# An Antibody on a Mixed Surface: Binding a Glutaredoxin

A protein surface that is greasy in one place and charged in the next asks a lot of an antibody. Flat rings suit the greasy parts, polar groups must find partners among the charged ones, and the two kinds of contact have to be made at once. The target here, a eukaryotic glutaredoxin domain-containing protein, has such a site. It combines a proline and a tyrosine, a pair of leucines, an exposed strand edge and several acidic or polar helix residues.

The structures and binding changes described here are a computational model's predictions, not laboratory observations.

Target sequence: MSTFFRRLFYTTTPAMSEAAKQKAQKLIDENAVMVFSKSYCPYCTATKTKLKGMGAKYNVLELDQIDDGSAIQDALEKITGQRSVPNIFIGQKHIGGNSDFQALDNSESLIKAAGAL

Starting antibody, heavy and light variable domains: VH: EVQLQESGPGLVKPGGSLSLSCAASGFNFNIRAMSWVRQTPERGLEWVAYIHYGGYTSYAPSTVKGRFTVSRDNAKNTLYLQMNSLTSEDTAVYYCAAGAPGNSAILQYWGQGTLVTVSS VL: DIQMTQSPASLSASVGDRVTITCRASENVFDALAWYQQKPGKSPKLLVYNADSLEEGVPSRFSGSGSGTDFSLTISSLQPEDFATYYCQHTFKSPATFGSGTKLEIK

Modelled complex:
Amino acid sequence: MSTFFRRLFYTTTPAMSEAAKQKAQKLIDENAVMVFSKSYCPYCTATKTKLKGMGAKYNVLELDQIDDGSAIQDALEKITGQRSVPNIFIGQKHIGGNSDFQALDNSESLIKAAGAL
Amino acid sequence: EVQLQESGPGLVKPGGSLSLSCAASGFNFNIRAMSWVRQTPERGLEWVAYIHYGGYTSYAPSTVKGRFTVSRDNAKNTLYLQMNSLTSEDTAVYYCAAGAPGNSAILQYWGQGTLVTVSS
Amino acid sequence: DIQMTQSPASLSASVGDRVTITCRASENVFDALAWYQQKPGKSPKLLVYNADSLEEGVPSRFSGSGSGTDFSLTISSLQPEDFATYYCQHTFKSPATFGSGTKLEIK
């Protein structure tokens, strides 16, 4: 794989940026609980473990396992100010990362209100 | 330029109450979780309270024992701490701090601090 | 609560020295560790987050390392303006507790 070919796959174009923004927004809009994640991230694992332990219905996109993952992170940063993972949404509201989610005293109530419990 | 400015110093008798405020500028307050942290020479830095930009809160349970309430006004870019039933152990410098995006336990911006003295 | 143990409590060093300060968490915090610098009469300033990531504007002579429970802050060539107290803090969960601090004095 040439360096030029690798740069094309990892370089965000205007068309990739708009497509990534639409994909991220659609996932946020369509899911009561949405987690943008990387499969190797222990913070992401902690978030998913808590959601699973609550019995919450949630969707996950593993950004490290898709070609447009970096473009989606860029789009999420433009939407929320946060590029890091996990990037967590409940009821289309931006929660933040794992420490923000773990700090919520009322997380079950929020997830239930979003229709995912 | 980021600026966090706590209200001026306060002197309160034991059992009294005090309200602190923190005015924020130079960053988007509406997407930042905020914290209060206090400091004494004896106990060092102690996290006191956290408030998410959606209004969700958390408190250091052993430290504040239901006596403190954190709140925020996103329209005024202002963080508040209501402190009730104060004791001499609450004497400290109080800082407001802004959390980093994605992990608000990381305290990216700090105010100058305000001294709260609880004394007869 | 996760306890943070800093050592040493104080140390003296000369300008140009390499200095290392350590911090131990009572349980696994992965890489969720921050370091702060506090000069006399000033508020703390974030230096390092996520164990080894340098905050914008922090001189490259500062570096963090470690994971799990054992962490270090290193100043590779001590400058006169580095005279301060340094605090570690875990950033994994609430409450995000601090170490007791290390006072760095310049000889």
């Amino acid at each position: 794989m040439s360096t030029f070919f690798r740069r094309l796959f990892y370089t965000t174009t205007p068309a990739m940026s708009e497509a990534a923004k639409q994909k991220a927004q659609k996932l946020i809009d369509e899911n009561a609980v949405m987690v943008f994640s990387k499969s190797y991230c222990p913070y992401c694992t902690a978030t998913k473990t808590k959601l699973k332990g609550m019995g919450a219905k949630y969707n996950v996109l593993e950004l490290d396992q898709i070609d447009d993952g970096s473009a989606i992170q860029d789009a999420l940063e433009k939407i929320t100010g946060q590029r890091s993972v996990p990037n967590i949404f409940i009821g289309q509201k931006h929660i933040g990362g794992n420490s923000d989610f773990q700090a919520l005293d009322n997380s079950e109530s929020l997830i239930k209100a979003a229709g995912a419990l | 330029e980021v600026q966090l400015q706590e209200s001026g110093p306060g002197l309160v008798k034991p059992g009294g109450s005090l309200s602190l405020s923190c005015a924020a500028s130079g960053f988007n307050f509406n997407i930042r979780a905020m914290s209060w942290v206090r400091q004494t020479p004896e106990r060092g830095l102690e996290w006191v309270a956290y408030i998410h930009y959606g209004g969700y809160t958390s408190y250091a349970p052993s430290t504040v024992k239901g006596r403190f309430t954190v709140s925020r006004d996103n329209a005024k870019n202002t963080l508040y701490l209501q402190m009730n039933s104060l004791t001499s152990e609450d004497t400290a410098v109080y800082y407001c701090a802004a959390g980093a995006p994605g992990n608000s336990a990381i305290l990216q911006y700090w105010g100058q601090g305000t001294l709260v003295t609880v004394s007869s | 609560d996760i306890q943070m143990t800093q050592s040493p409590a104080s140390l003296s060093a000369s300008v140009g020295d390499r200095v290392t300060i350590t911090c131990r968490a009572s349980e696994n915090v992965f890489d969720a560790l921050a370091w702060y610098q506090q000069k006399p009469g000033k508020s703390p300033k974030l230096l390092v987050y996520n164990a080894d990531s340098l905050e914008e504007g922090v001189p490259s002579r500062f570096s963090g390392s470690g994971s799990g429970t054992d962490f270090s802050l290193t100043i590779s060539s001590l400058q006169p303006e580095d005279f301060a107290t340094y605090y570690c803090q875990h950033t994994f969960k609430s409450p995000a507790t601090f170490g007791s601090g290390t006072k760095l004095e310049i000889k």

Residues are numbered sequentially along each chain, not by an antibody scheme.

In the starting model, heavy-chain Tyr50, His52, Tyr53 and Tyr56 covered the target's Asp100, Ala103, strand residues His94 and Ile95, and Leu104 and Leu110. Heavy-chain Asn103 and Ser104 hydrogen-bonded to the target's Ser99 and Asp100. Light-chain Phe30, Asp31, Ala32 and Phe92 gathered around the target's Pro42 and Tyr43. Each trial below changed the running best, meaning the best design so far.

## Trial 1: threonine for heavy-chain Ser58, leucine for light-chain Phe92

When introduced into this binder, threonine in place of heavy-chain Ser58 together with leucine in place of light-chain Phe92 was predicted to impair binding to the target. Ser58 had only brushed the target's Ala103 and Asp105, while Phe92 packed against its Tyr43. With both substitutions, the model could not place the binder dependably. Leucine is greasy but has no aromatic ring to set against Tyr43, which may have mattered. The starting design remained the running best.

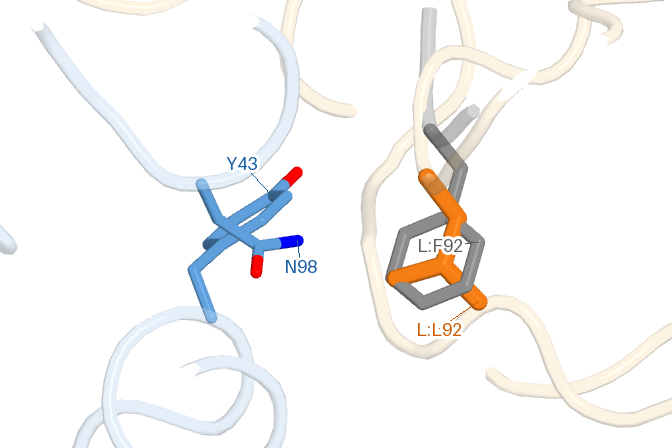
Light-chain Phe92 (gray) replaced by leucine (orange), near the target's Tyr43 and Asn98 (blue). Only one of the repeated predictions is pictured each time, with dashes for its possible hydrogen bonds; the description keeps to bonds found in a majority of the models.

## Trial 2: arginine for heavy-chain Ala33

In terms of binding the target, arginine in place of heavy-chain Ala33 presumably made the binder far inferior to the running best. Ala33 is a small residue in the first heavy-chain loop, lightly touching the target's Asp100. Arginine's positive charge might have been expected to suit that acid, but no reliable arrangement emerged. Its bulk was probably too much for the space. Ala33 stayed.

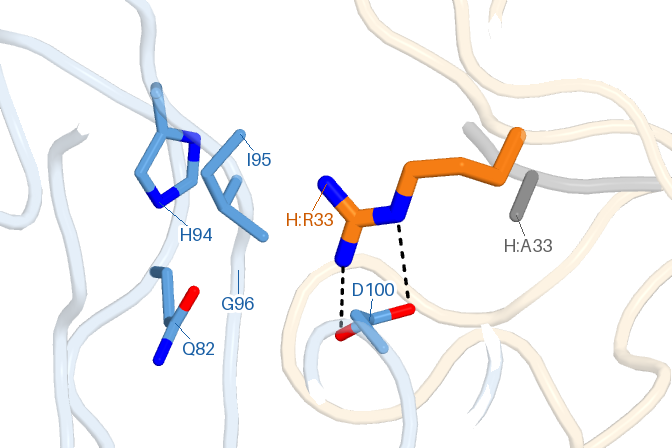
Arginine in place of heavy-chain Ala33, with the target's Gln82, His94, Ile95, Gly96 and Asp100.

## Trial 3: glutamate for heavy-chain Tyr53, leucine for heavy-chain Tyr56

Glutamate in place of heavy-chain Tyr53, combined with leucine in place of heavy-chain Tyr56, was predicted to render the binder much less potent at binding the target than the running best. Tyr53 had hydrogen-bonded to the target's His94, and Tyr56 had packed on its Leu104 and Leu110. The new model gave no trustworthy interface. Both substitutions removed an aromatic ring, a plausible shared weakness, though the pair cannot be separated. Neither was kept.

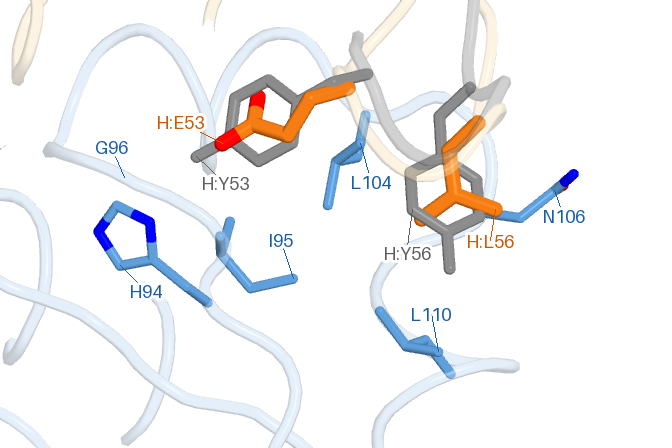
Leucine in place of heavy-chain Tyr56 and glutamate in place of heavy-chain Tyr53, near the target's His94, Ile95, Gly96, Leu104, Asn106 and Leu110.

## Trial 4: arginine for heavy-chain Tyr50, leucine for light-chain Asp31

Arginine in place of heavy-chain Tyr50, with leucine in place of light-chain Asp31, likely made the binder much looser than the running best. Tyr50 had done two jobs, hydrogen-bonding to the target's Asp100 and packing on its Ala103. Asp31 had hydrogen-bonded to the target's Tyr43. Afterward, the binding position was uncertain. Leucine's side chain cannot form a hydrogen bond, which may explain part of the loss. The running best was unchanged.

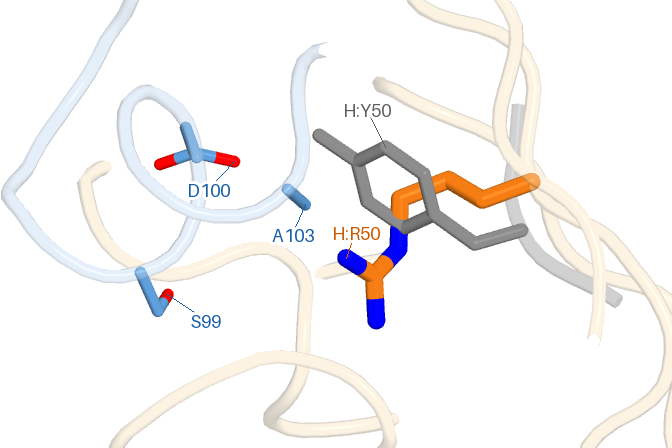
Arginine in place of heavy-chain Tyr50, beside the target's Ser99, Asp100 and Ala103.

## Trial 5: glycine for light-chain Ala32

When introduced into this binder, glycine in place of light-chain Ala32 was predicted to improve binding to the target. Ala32 had packed on the target's Tyr43 and hydrogen-bonded to it through its own backbone. Glycine kept the backbone hydrogen bond but gave up the packing. The contacts alone therefore do not explain the gain; relief of slight crowding is one possibility. Gly32 was carried forward into the new running best.

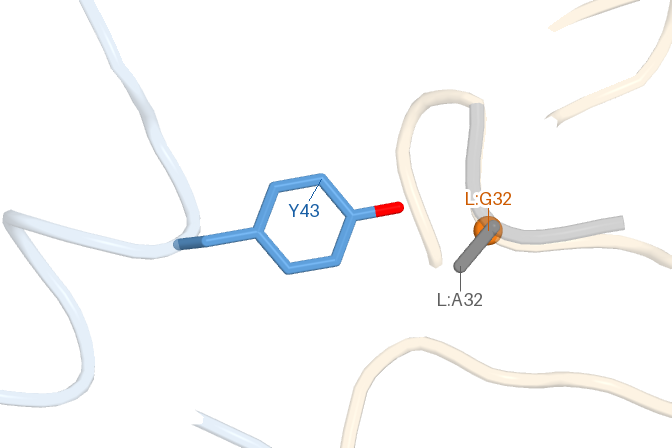
Glycine in place of light-chain Ala32, next to the target's Tyr43.

## Trial 6: glutamine for heavy-chain Tyr53, leucine for light-chain Phe92

In terms of binding the target, glutamine in place of heavy-chain Tyr53 plus leucine in place of light-chain Phe92 presumably made the binder far inferior to the running best. Phe92 now packed on the target's Pro42, Tyr43 and Ala46, and its backbone hydrogen-bonded to Asn98. Tyr53 still hydrogen-bonded to the target's His94. The double variant produced no convincing complex. Again both positions lost a ring, probably a poor trade here. Both original residues were retained.

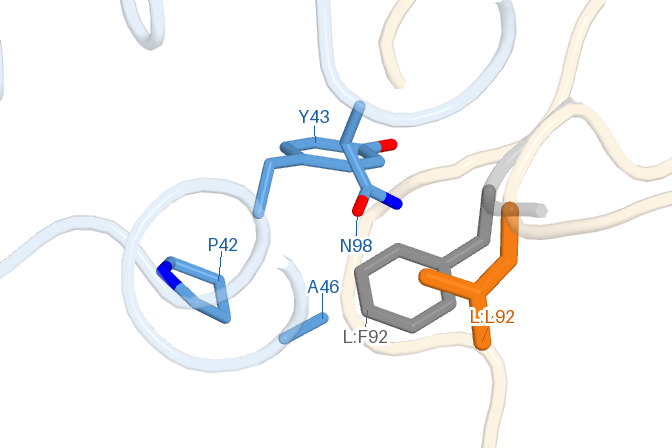
Leucine in place of light-chain Phe92, near the target's Pro42, Tyr43, Ala46 and Asn98.

## Trial 7: asparagine for light-chain Asp52

Asparagine in place of light-chain Asp52 was predicted to render the binder about as potent at binding the target as the running best. This second-loop residue made no lasting contact with the target, before or after. Removing a negative charge there probably mattered little because nothing on the target was close enough to respond. Asp52 stayed in the running best.

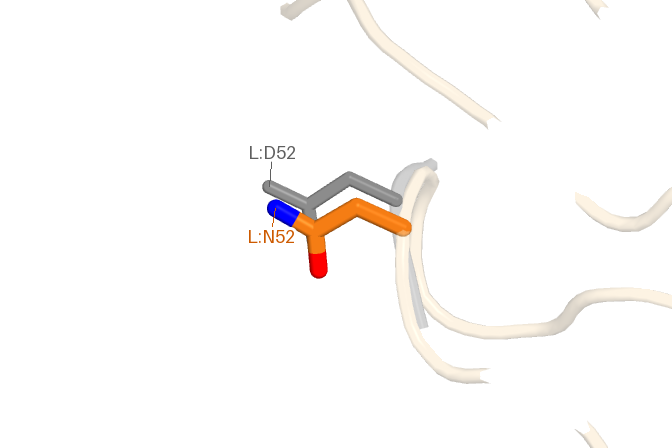
Asparagine in place of light-chain Asp52, with no target residue close enough to be drawn.

## Trial 8: leucine for heavy-chain Tyr56, valine for heavy-chain Gly102

Leucine in place of heavy-chain Tyr56, paired with valine in place of heavy-chain Gly102, likely made the binder much looser than the running best. Tyr56 packed on the target's Leu104 and Leu110. Gly102, in the third heavy-chain loop, passed lightly by the target's Gln82, Ser84, Gly97 and Asp100. The model lost its confidence in how the partners meet. Valine may be too bulky where glycine had no side chain, but leucine could equally be responsible. Neither substitution was adopted.

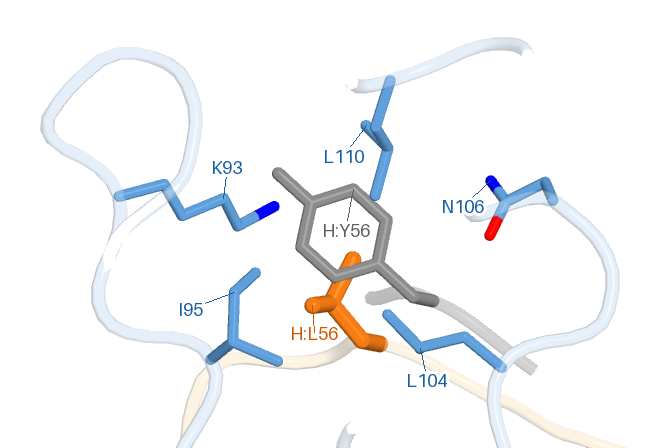
Leucine in place of heavy-chain Tyr56, around the target's Lys93, Ile95, Leu104, Asn106 and Leu110.

## Trial 9: phenylalanine for heavy-chain Tyr50, arginine for light-chain Thr91

When introduced into this binder, phenylalanine in place of heavy-chain Tyr50 along with arginine in place of light-chain Thr91 was predicted to impair binding to the target severely. Phenylalanine keeps tyrosine's ring but lacks the hydroxyl needed to hydrogen-bond to the target's Asp100, a likely cost. Thr91 had only grazed the target's Tyr43 and Ser99, and the much larger arginine could also have contributed. No dependable interface remained, and the running best stood.

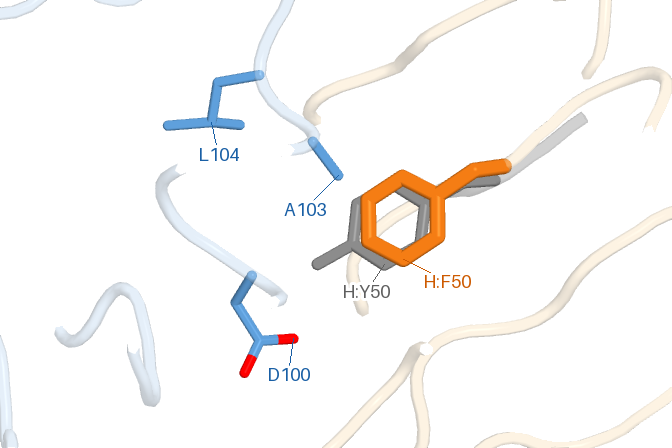
Phenylalanine in place of heavy-chain Tyr50, with the target's Asp100, Ala103 and Leu104.

## Trial 10: methionine for heavy-chain Ala33, isoleucine for heavy-chain Ser58

In terms of binding the target, methionine in place of heavy-chain Ala33 with isoleucine in place of heavy-chain Ser58 presumably made the binder inferior to the running best. This time the interface could still be read. Ser58 had hydrogen-bonded to the target's Asp105 and the backbone of its Ala103; isoleucine packed on Ala103 and Leu104 instead. Met33 made only light contact with the target's Ile95, Gly96 and Asp100. Elsewhere, the backbone hydrogen bond from heavy-chain Ser104 to the target's Ser99 disappeared. Isoleucine's inability to replace serine's hydrogen bonds may have outweighed its packing. Ala33 and Ser58 remained.

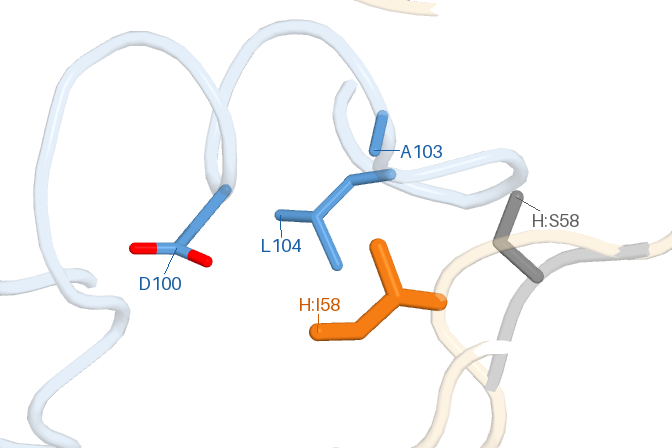
Isoleucine in place of heavy-chain Ser58, with the old binder laid onto the new pose, near the target's Asp100, Ala103 and Leu104.

## Trial 11: glycine for heavy-chain Asn30, asparagine for light-chain Lys93

Glycine in place of heavy-chain Asn30, together with asparagine in place of light-chain Lys93, was predicted to render the binder more potent at binding the target than the running best. Residue 30 of the heavy chain had no steady target contact in either form. Lys93 had lightly touched the target's Asn98 and Gln102, whereas Asn93 packed on Gln102. A shorter, uncharged side chain may sit better beside that neutral glutamine, but the glycine's share is unknown. Both substitutions were carried forward.

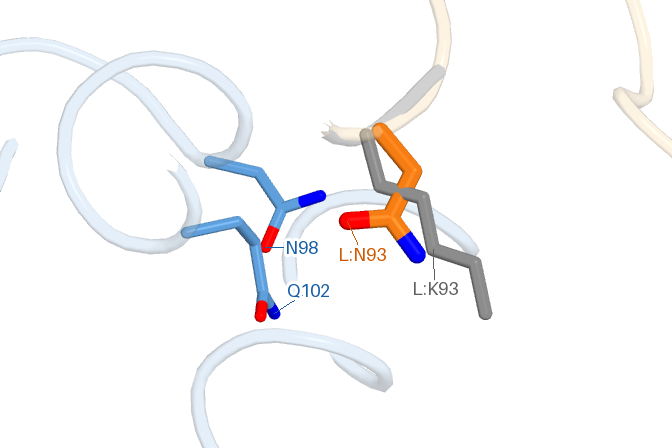
Asparagine in place of light-chain Lys93, near the target's Asn98 and Gln102.

## Trial 12: tryptophan for light-chain Asn93

Tryptophan in place of light-chain Asn93 likely made the binder neither tighter nor looser than the running best. The large ring system packed on the target's Ala46 as well as Gln102, and light-chain Asp31 gained packing on Tyr43. Against that, heavy-chain Ser104 lost its backbone hydrogen bond to the target's Ser99. The extra packing may simply have been offset by that loss. Asn93 was kept.

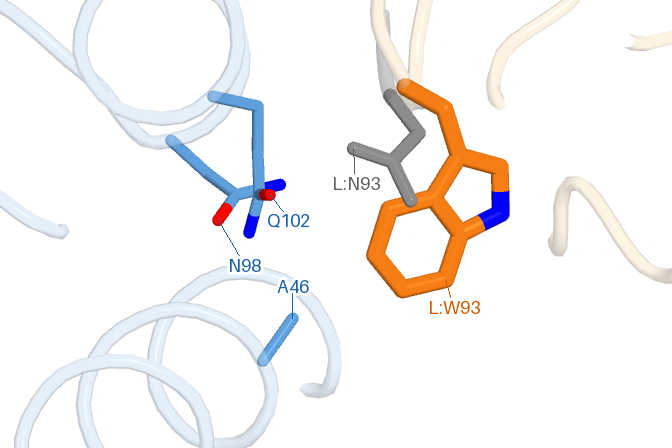
Tryptophan in place of light-chain Asn93, beside the target's Ala46, Asn98 and Gln102.

## Trial 13: asparagine for heavy-chain Gly102, isoleucine for light-chain Phe30

When introduced into this binder, asparagine in place of heavy-chain Gly102 and isoleucine in place of light-chain Phe30 were together predicted to impair binding to the target severely. Gly102 lay lightly against the target's Gln82, Ser84, Gly97 and Asp100, and Phe30 packed on its Pro42. The variant had no well-defined binding position. Added bulk at Gly102 is a plausible problem, as is the loss of Phe30's ring; the trial cannot say which counted more. Both original residues stayed.

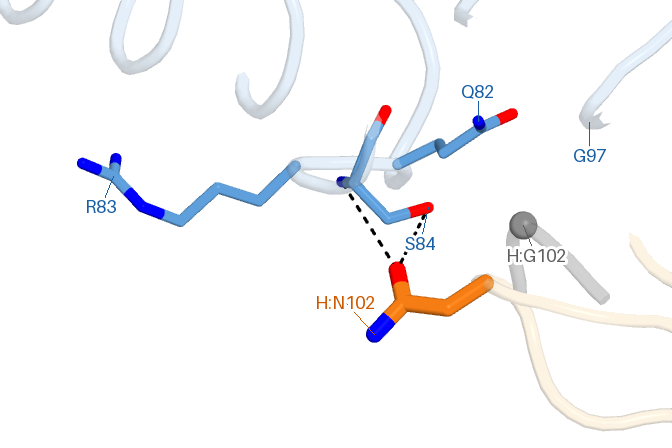
Asparagine in place of heavy-chain Gly102, near the target's Gln82, Arg83, Ser84 and Gly97.

## Trial 14: tryptophan for heavy-chain Tyr53, glycine for heavy-chain Ser104

In terms of binding the target, tryptophan in place of heavy-chain Tyr53 with glycine in place of heavy-chain Ser104 presumably made the binder superior to the running best. Tyr53 had packed on and hydrogen-bonded to the target's His94. Trp53 hydrogen-bonded to the backbone of His94 and packed on His94, Ile95 and Gly96. Ser104 had reached the target's Asp100 with its side chain and Ser99 with its backbone; Gly104 kept only a backbone hydrogen bond, now to Asp100.

Nearby, heavy-chain Tyr50 gained packing on Asp100, and Thr57 gained a backbone hydrogen bond with Asp105, while Ser58 lost its bond to Asp105. Tryptophan's larger aromatic surface probably helped, though the glycine came with it. Both became part of the running best.

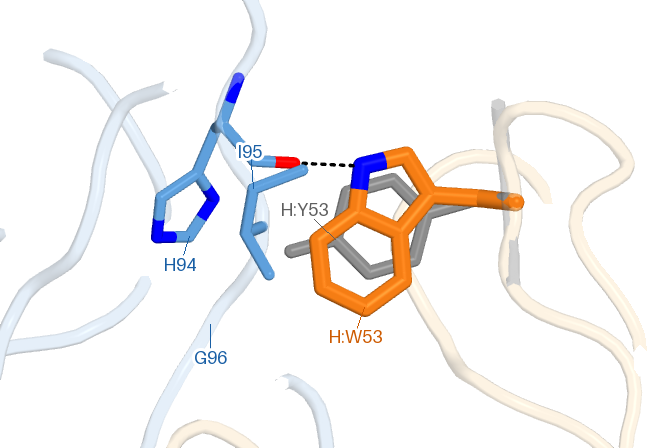
Tryptophan in place of heavy-chain Tyr53, along the target's His94, Ile95 and Gly96.

## Trial 15: valine for heavy-chain Tyr56, glutamine for heavy-chain Gly102

Valine in place of heavy-chain Tyr56, joined by glutamine in place of heavy-chain Gly102, was predicted to render the binder much less potent at binding the target than the running best. Tyr56 still covered the target's Leu104 and Leu110, and Gly102 still skirted Gln82, Ser84, Gly97 and Asp100. The altered complex could not be modelled with confidence. Valine is much smaller than tyrosine and probably covers the leucines poorly, although glutamine's added bulk may also have hurt. Neither was carried forward.

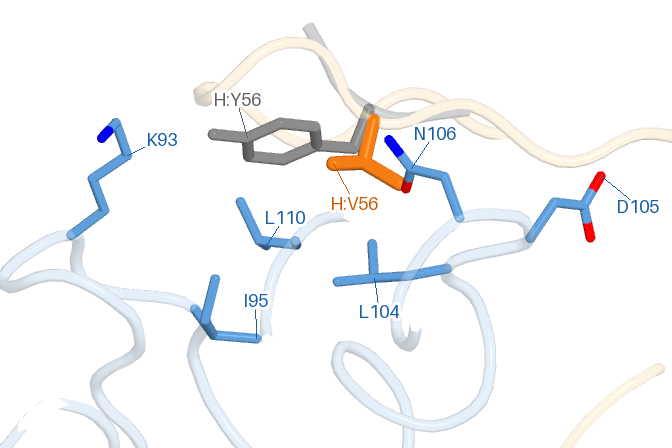
Valine in place of heavy-chain Tyr56, with the variant laid onto the earlier design's pose, near the target's Lys93, Ile95, Leu104, Asp105, Asn106 and Leu110.

## Trial 16: glutamine for heavy-chain Tyr56, tyrosine for heavy-chain Ala105

Glutamine in place of heavy-chain Tyr56, with tyrosine in place of heavy-chain Ala105, likely made the binder much looser than the running best. Gln56 still packed on the target's Leu104 but no longer on Leu110. Tyr105 packed on the target's Ser99 and Ala103, where alanine had barely met Ser99.

The surroundings shifted too. Heavy-chain His52 packed on Leu104 but lost its hydrogen bond to the backbone of His94. Light-chain Thr91 and Phe92 gained backbone hydrogen bonds to Ser99, while Phe92 lost its packing on Pro42 and heavy-chain Tyr50 its packing on Asp100. A polar glutamine is probably a poor match for a leucine pair, and the new contacts did not make up the difference. The running best stayed as it was.

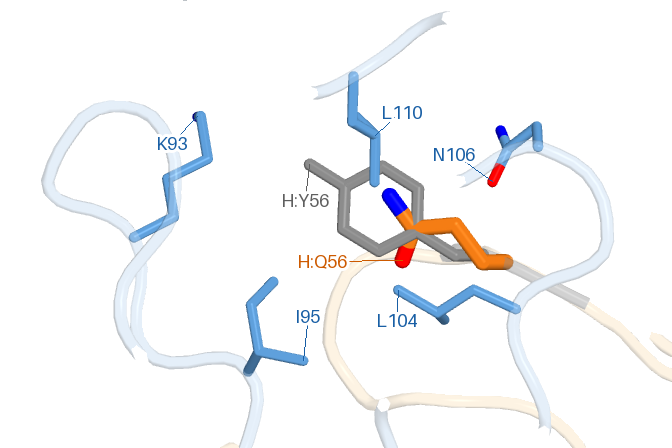
Glutamine in place of heavy-chain Tyr56, near the target's Lys93, Ile95, Leu104, Asn106 and Leu110.

## The final design

The best design overall was the one that emerged from trial 14. It carries heavy-chain Gly30, Trp53 and Gly104 and light-chain Gly32 and Asn93, and is predicted to bind far better than the starting antibody.

Final antibody, heavy and light variable domains: VH: EVQLQESGPGLVKPGGSLSLSCAASGFNFGIRAMSWVRQTPERGLEWVAYIHWGGYTSYAPSTVKGRFTVSRDNAKNTLYLQMNSLTSEDTAVYYCAAGAPGNGAILQYWGQGTLVTVSS VL: DIQMTQSPASLSASVGDRVTITCRASENVFDGLAWYQQKPGKSPKLLVYNADSLEEGVPSRFSGSGSGTDFSLTISSLQPEDFATYYCQHTFNSPATFGSGTKLEIK

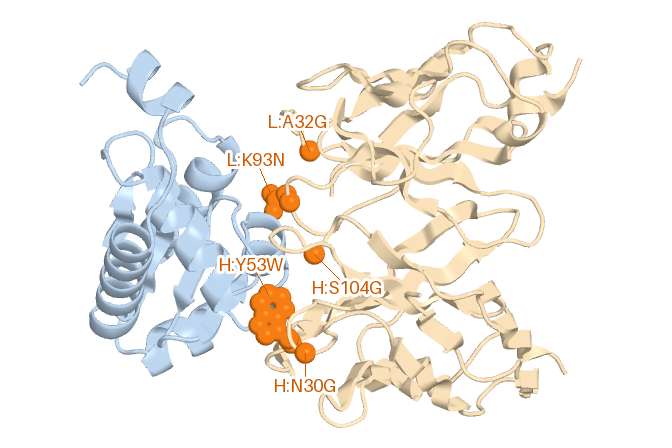
The whole final complex, with the target in pale blue, the binder in pale orange and the side chains that differ from the start as orange spheres.

## What this target wants from a binder

The predictions favor aromatic side chains at the heart of the heavy-chain contact. At position 53, tryptophan came with a gain along the target's His94 to Gly96 strand, while glutamate and glutamine came with large losses. At position 56, tyrosine suits Leu104 and Leu110; leucine, valine and glutamine all accompanied large losses. At position 50, tyrosine offers both a ring for Ala103 and a hydroxyl for Asp100, and neither phenylalanine nor arginine supplies both. All of these changes were tested in pairs, so the lessons are strong hints, not proofs.

On the light chain, the predictions favor phenylalanine at 30 and 92, around Pro42 and Tyr43, and a hydrogen-bonding aspartate at 31, again on paired evidence. Glycine at 32 is better supported, since it was tested alone. Position 93 is more forgiving: asparagine and tryptophan were predicted to perform alike.

Small residues matter as well. Arginine alone at heavy-chain position 33 was predicted to be very damaging, and methionine there was part of a weaker pair, so alanine is the safer choice. Every side chain added at heavy-chain Gly102 coincided with a large loss, always alongside another change. Serine is favored at heavy-chain position 58, although threonine, which also has a hydroxyl, appeared in a weaker pair for reasons the contacts do not settle.

The main things to avoid, then, are bulk where the binder passes close to the target, aromatic residues swapped for smaller or polar ones, and the assumption that a positive charge near Asp100 will help by itself.